# Editing a minibinder against a PadR-like regulator

## The starting design

The starting design was a helical minibinder of 93 residues, modelled against a PadR-like transcriptional regulator from Bacillota.

Target sequence: MNAGPNRPPEAELALLLQTHTEKLIWPCLLFLLYRKPAHGYELIQSLNRMDLPEGEADPATIYRNLRRMEEEELVTSRWEAGPSGPARRLYHLTPAGKQALHLFAHLLREKKEKMEQFLRQYRELFPAGPAENGKEGE

Starting binder sequence: DDYRIRFYRALIRALKRLLRAATSEEQKRILREAIKFLEEEIAAREAGEEGAGVDIEAVLDVIYEFRAESSQDVPIDEEEARYVFESPRRILQ

Backbone model:
């Protein structure tokens, strides 16, 4: 049981996911696969309909992220035969991927709350002031 | 002539480069399958027949999946591929 690379799985998962809270690709891919299994092409179309803050989904980037997420065991895949074309890789969410999706929601909520806390403190110092610097920021 | 035939030929070139680099029998089979579907569609169109149709989404999936797996830098026309992802109908015109 403790013969190998045994580590606290929740702490290591949270550490990994924190590196993916700046862009929404991983949380959105997990969300989409929670709804239904899908091919890479379908995931790209769905991401583009979600209007991600980083803009249009670049296919090469999405397929690379899917391979990395499978290496981390957050998704799994298999090739499916098609009737009028070659086999396609179908992705499924794993139980670890479902856990990761929920952790992302928590991590993103915490980040949102910290930003709101700062903006509240800023507004207390500059109750008329955000307007003098135009400032919803950038 | 048919813009689709030029696009299909470009995809075949990319698939053949991936096939040359392939190391597993599963990968080779899938790549050969994709090439065969495209070649049959081109042949039908050049003969003036209506082809069976080719699932271009599946072909693009194969190309992108194996590029991501193989670390091979196989160029394709990214603008035309993205066009298929967004509006396949325009490719067929």
């Amino acid at each position: 049981m403790n013969a190998g690379p045994n580590r606290p799985p929740e702490a290591e998962l949270a550490l990994l996911l924190q590196t993916h809270t700046e862009k929404l690709i991983w949380p959105c891919l997990l969300f989409l696969l929670y709804r239904k299994p899908a091919h890479g092409y379908e995931l790209i179309q769905s991401l583009n309909r979600m209007d991600l803050p980083e803009g249009e989904a670049d296919p090469a980037t999405i397929y690379r992220n899917l391979r990395r997420m499978e290496e981390e065991e957050l998704v799994t895949s298999r090739w499916e035969a098609g009737p009028s074309g070659p086999a396609r890789r179908l992705y499924h969410l794993t139980p670890a991927g479902k856990q990761a999706l929920h952790l992302f929601a928590h991590l993103l909520r915490e980040k949102k709350e910290k930003m709101e806390q700062f903006l509240r403190q800023y507004r207390e110092l500059f109750p008329a002031g955000p307007a003098e610097n135009g400032k919803e920021g950038e | 002539d048919d813009y689709r035939i030029r696009f299909y030929r470009a995809l075949i070139r990319a698939l053949k480069r991936l096939l040359r680099a392939a190391t597993s029998e599963e990968q080779k089979r899938i790549l050969r399958e994709a090439i065969k579907f495209l070649e049959e569609e081109i042949a039908a169109r050049e003969a003036g027949e209506e082809g069976a149709g080719v699932d271009i989404e599946a072909v693009l999936d194969v190309i992108y999946e194996f590029r991501a797996e193989s670390s091979q830098d196989v160029p394709i026309d990214e603008e035309e591929a993205r066009y298929v992802f967004e509006s396949p109908r325009r490719i067929l015109q």

Binder helix 3 lay across the target's Y41, Y63 and W79, with its E57 and D61 paired to target R88, and its E65 and E69 to target R89. Helix 2 and the following loop met the target loop from S84 to A87, while helix 4 reached target Y41, I44 and P59.

All structures and shifts in binding described here came from computation, with none measured. Each candidate carried edits to the template, the best binder so far, and was compared with it.

## R82Y and E86K

In helix 4, R82 formed a salt bridge with target D58 and touched P59, while E86 sat near the like-charged target E56. Editing both was expected to leave affinity about the same. Neither new residue held a steady contact, suggesting that these charges mattered little, or that their effects cancelled.

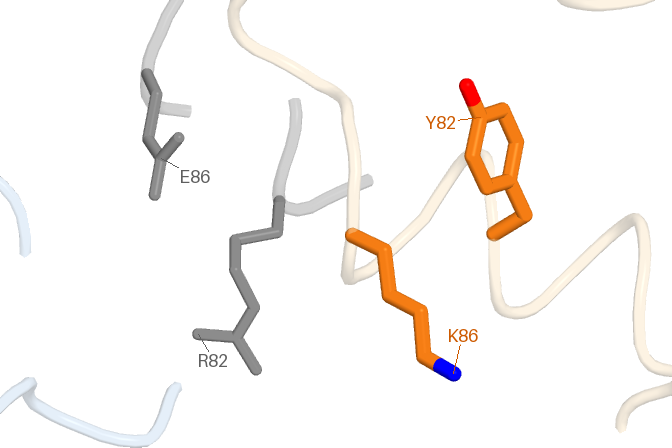
R82Y and E86K, with the old binder laid onto the new pose and no target residue near enough to draw; close-ups show old side chains gray, new ones orange and target residues blue. In every panel, a dashed line is a polar contact in that particular model; some don't hold up in repeat predictions, and the text doesn't count them.

## F37I, E57D and V62R

F37 in helix 2 covered target S84, G85 and P86. In helix 3, E57 touched target Y41 and paired with R88, and V62 rested on target P86. The candidate was expected to reduce affinity sharply. It could not be placed reliably on the target, so any explanation is tentative, but a long, charged arginine may have fitted poorly where valine met proline.

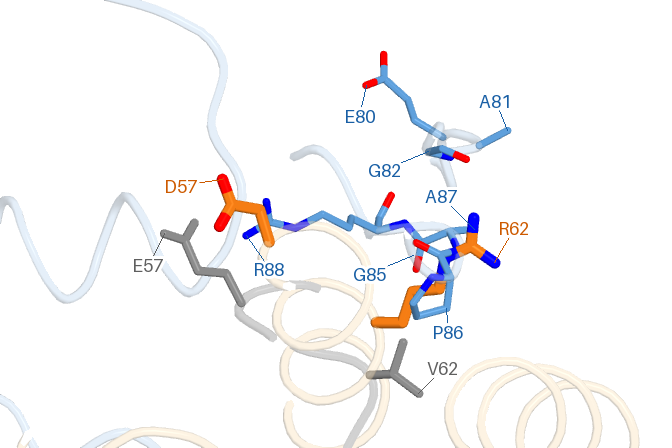
E57D and V62R laid onto the template's pose, near target G85, P86, A87 and R88.

## E57N and F66Y

This candidate neutralized E57, a partner of target R88, and added a hydroxyl to F66, which lay against target W79. A reduction in affinity was expected. N57 still touched target Y41 and Y66 still met W79, but the salt bridge was gone, making the lost charge a plausible cause.

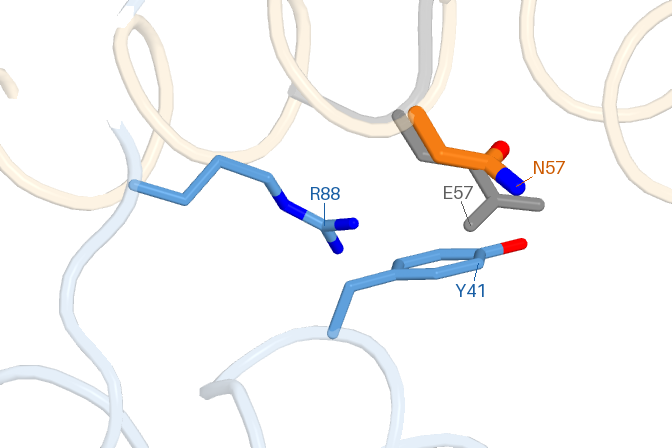
E57N with target Y41 and R88.

## I30K and D55E

I30 in helix 2 rested on target W79 and A87. The loop residue D55 made a backbone hydrogen bond with target S84 and a salt bridge with R88. Together the edits were expected to reduce affinity greatly. E55 kept the backbone bond without the bridge, while K30 brought a positive charge near target R89. Repulsion may have disturbed this region, since binder E65 also lost target Y91 and binder F66 lost W79.

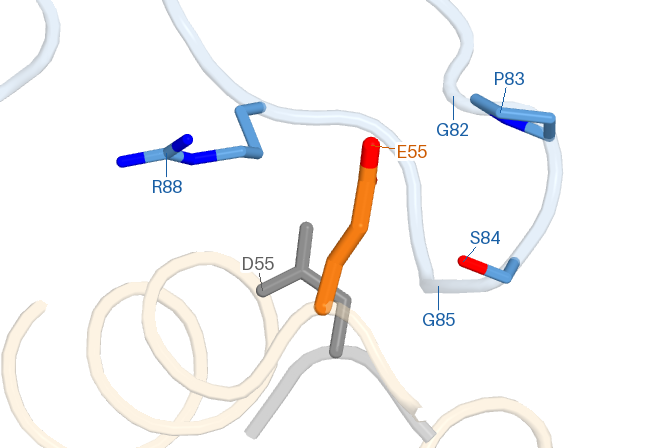
D55E beside target P83, S84, G85 and R88.

## R82Q and F85I

Both edits fell in helix 4, where R82 paired with target D58, and F85 touched target Y41, I44 and P59 and hydrogen-bonded to Y41 through its backbone. Little change in affinity was expected. Q82 and I85 only grazed the target, but binder L60 and D61 now leaned on target Y41, perhaps compensating.

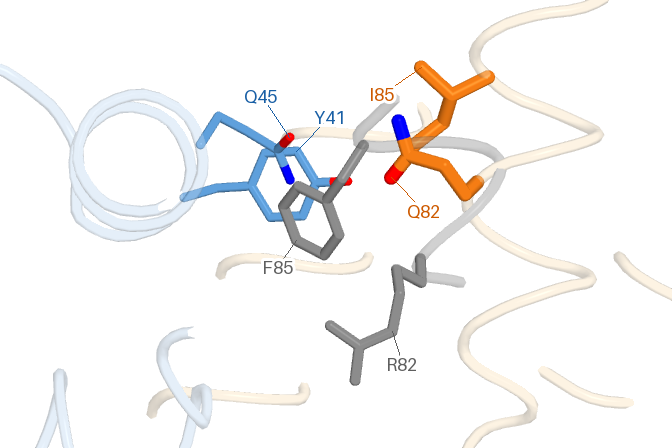
F85I and R82Q near target Y41 and Q45, with the old binder laid onto the new pose.

## A34T and R82P

A34 in helix 2 touched target P86, and R82 contacted target D58 and P59. With threonine and proline in their places, expected affinity stayed roughly level. T34 kept the proline contact, while P82 had no lasting partner. The arginine again appeared dispensable.

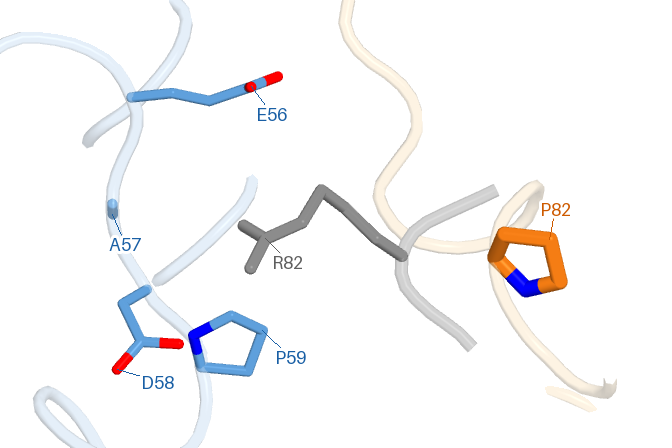
R82P near target E56, A57, D58 and P59.

## E33W, V62I and E65Q

E33 and V62 both touched target P86, and E33 hydrogen-bonded to the backbone of A87. E65 sat among target Y63, W79, R89 and Y91, pairing with the arginine and hydrogen-bonding to Y91. The three edits were expected to reduce affinity substantially. W33 lost the hydrogen bond, I62 reached target W79 as well as P86, and Q65 kept the Y91 bond but lost the salt bridge. The added nonpolar contact probably could not repay those polar losses.

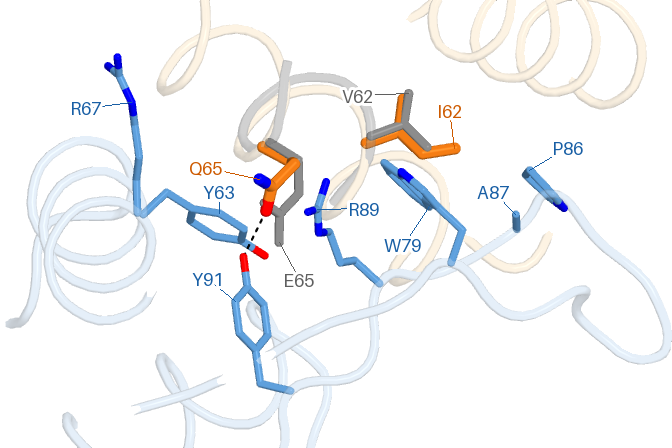
E65Q and V62I among target Y63, W79, P86, R89 and Y91.

## V62I, F66Q and F85E

V62 lay on target P86, F66 on target W79, and F85 on the patch formed by target Y41, I44 and P59. A large drop in affinity was expected for this candidate. I62 again reached W79, but neither Q66 nor E85 held onto the target. Replacing two aromatic rings with polar groups likely left hydrophobic surface uncovered, although I62 may have shared the blame.

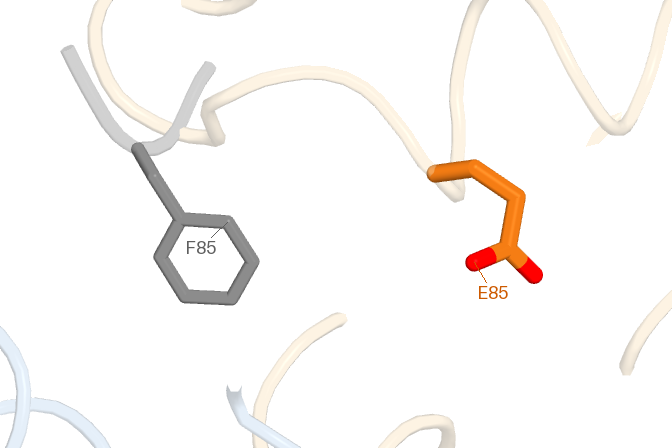
F85E, with the old binder laid onto the new pose and no target residue near enough to draw.

## A34L, D55N and E57D

A34 touched target P86, and D55 and E57 both formed salt bridges with target R88. This combination was expected to reduce affinity. N55 had no steady contact, and the shorter D57 touched target Y41 without bridging to R88. L34 stayed on P86, but binder E33 and F37 lost contacts with that target loop, perhaps because the bulkier leucine displaced it.

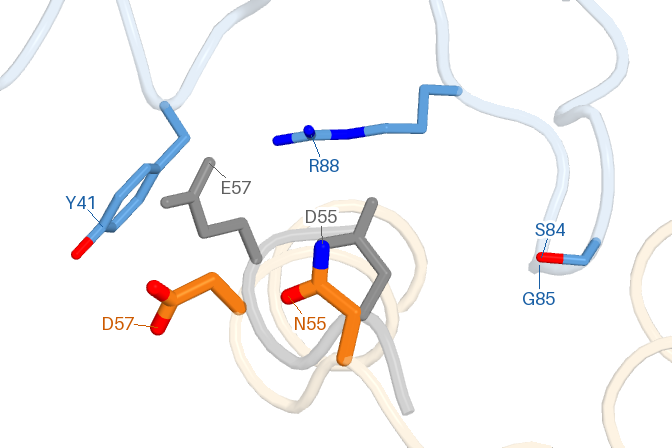
E57D and D55N with target Y41, S84, G85 and R88.

## I30V, D61E and A68I

I30 touched target W79 and A87. In helix 3, D61 hydrogen-bonded to target Y63 and the backbone of Y41 while pairing with R88, and A68 sat against target Y63, R64 and R67. Affinity was expected to fall steeply. E61 kept both hydrogen bonds but lost the salt bridge, V30 lost A87, and I68 lost Y63. Even a charge-preserving edit may have upset a network that depended on side-chain length, though its share was not isolated.

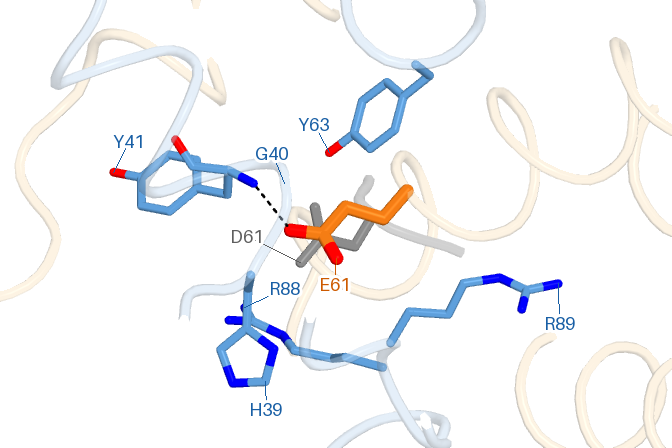
D61E among target Y41, Y63, R88 and R89.

## A68Q and R82Y

These edits enlarged A68, next to target Y63, R64 and R67, and replaced R82, the partner of target D58. The candidate was expected to leave affinity essentially unchanged. Q68 retained Y63 and R64, and Y82 again made no stable contact. Position 68 apparently had room for a flexible, neutral side chain.

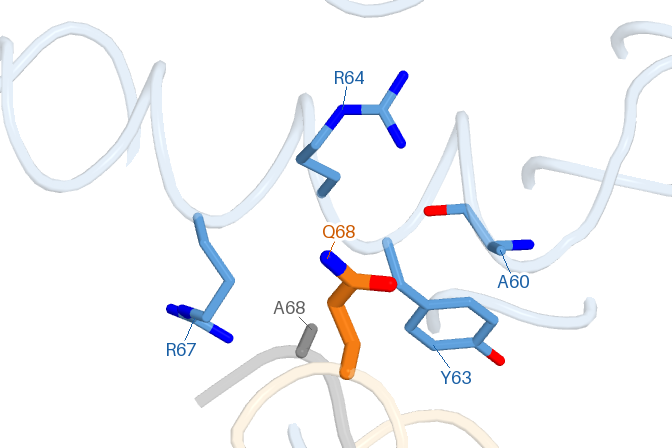
A68Q with target A60, Y63, R64 and R67.

## A34I and A68D

Two alanines were edited, A34 on target P86 and A68 beside target Y63, R64 and R67. The pair was expected to reduce affinity severely. No dependable binding arrangement emerged, so contacts could not explain the result. Nearby arginines might seem to invite aspartate, but it is a poor helix former, and isoleucine may have crowded the proline.

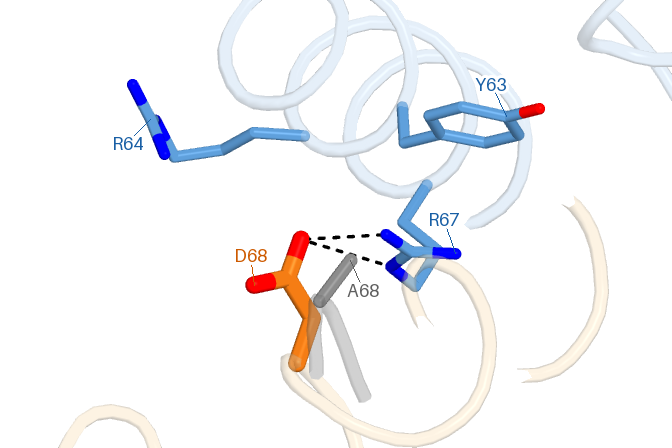
A68D near target Y63, R64 and R67.

## D55N and D73E

D55 bonded to target S84 through its backbone and paired with R88, whereas D73, in another loop, had no steady target contact. These edits were expected to enhance affinity, and the candidate became the template. N55 kept the backbone bond and gave up the salt bridge, while E73 remained without a partner. The contacts did not explain the gain. They did suggest that the earlier candidate containing D55N had suffered from A34L or E57D.

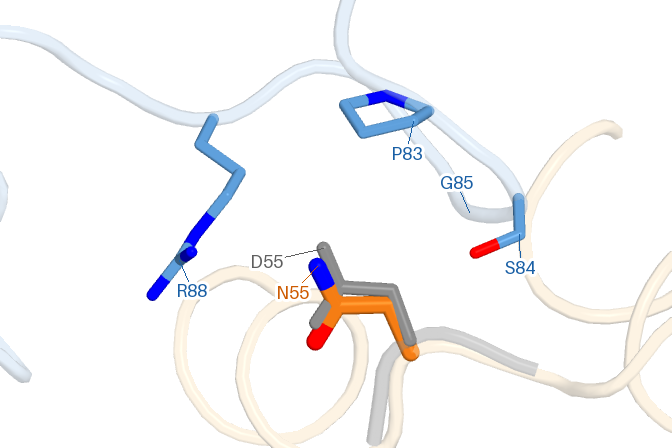
D55N beside target P83, S84, G85 and R88.

## L60I, Y64F and F85W

In the new template, L60 in helix 3 had no steady contact, Y64 touched target P59, A60 and Y63, and F85 touched target Y41, I44, P59 and Y63. An enhancement in affinity was expected, so all three edits were carried forward into the template. I60 now met Y41, F64 kept P59 and Y63, and W85 covered Y41, I44 and P59. Together they probably fitted this hydrophobic patch better, though no single edit could be credited.

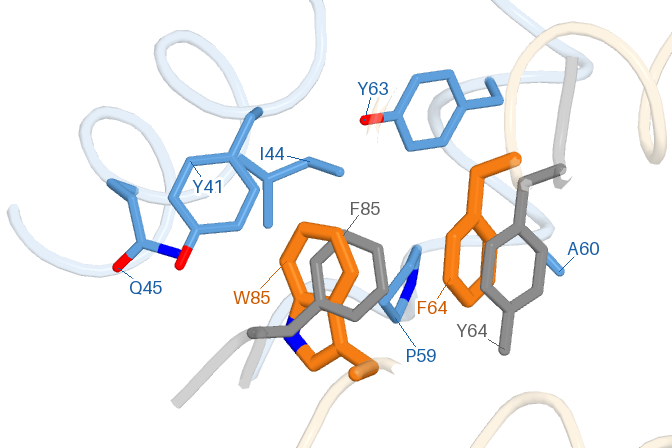
F85W and Y64F against target Y41, I44, P59 and Y63.

## E65D and R67Y

E65 paired with target R89, hydrogen-bonded to Y91 and touched Y63 and W79. The binder's R67 lay close to the like-charged target R64. Editing the two was expected to reduce affinity. Y67 removed that repulsion but found no partner, while D65 kept the Y91 bond and lost both the salt bridge and W79. As with E65Q, the result suggested a need for glutamate's charge and reach together.

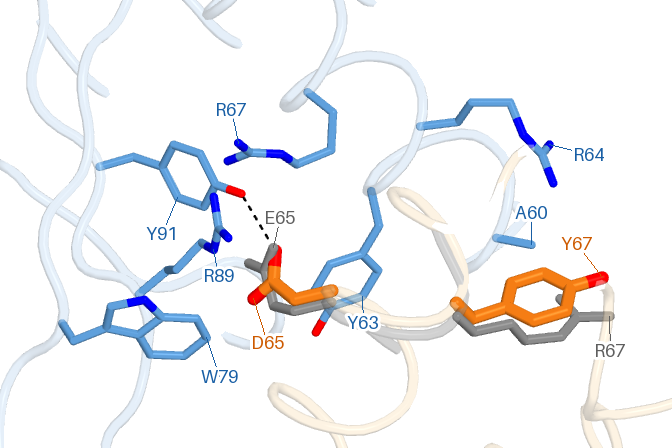
E65D and R67Y near target Y63, R64, W79, R89 and Y91.

## F37Q, F66L and V74E

F37 covered target S84 and G85, F66 lay on target W79, and the loop residue V74 had no steady contact. The candidate was expected to reduce affinity. L66 still touched W79, E74 made no lasting contact, and Q37 gained a hydrogen bond to the backbone of G85. However, binder E33 and N55 lost their bonds to that target loop, which the phenylalanine may have helped to position.

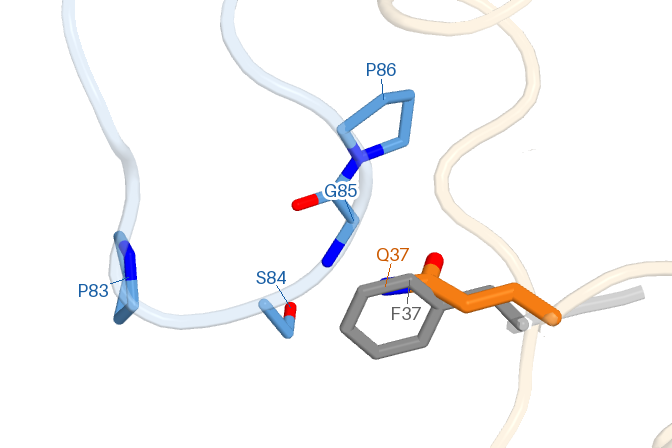
F37Q beside target P83, S84, G85 and P86.

## The best design and what the target wants

The best design carried D55N, L60I, Y64F, D73E and F85W. It had a confidently modelled interface and was expected to enhance affinity over the start.

Final binder sequence: DDYRIRFYRALIRALKRLLRAATSEEQKRILREAIKFLEEEIAAREAGEEGAGVNIEAVIDVIFEFRAESSQEVPIDEEEARYVWESPRRILQ

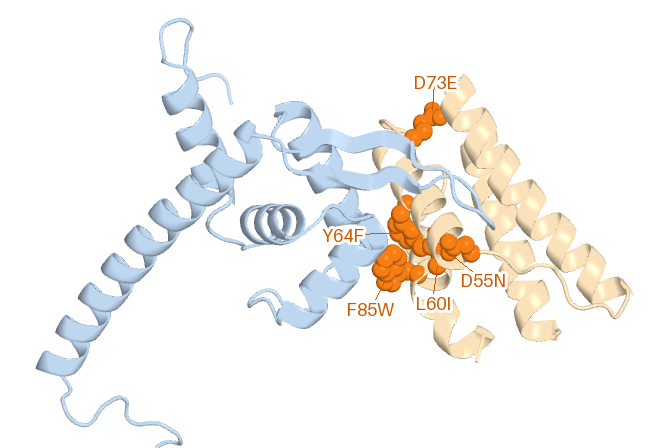
The final complex, with the target pale blue, the binder pale orange and the side chains that differ from the start as orange spheres.

Because edits came in groups, preferences at single positions remain inferences. The predictions favored an acidic face on helix 3, with binder E57 and D61 meeting target R88, and binder E65 and E69 meeting target R89. Every candidate that neutralized or resized 57, 61 or 65 was expected to reduce affinity.

Around those charges, the predictions favored nonpolar cover: binder I60, F64 and W85 on the patch of target Y41, I44, P59 and Y63, and binder I30 and F66 on target W79. At the target's S84 to A87 loop, they favored a small residue at binder 34, valine at 62, phenylalanine at 37, and the hydrogen bonds from binder E33 and the backbone of N55.

Binder position 82 tolerated varied side chains, and 68 accepted alanine or glutamine. The predictions argued against a positive charge near target R89, extra bulk against target P86, and polar replacements for the binder's aromatic contacts.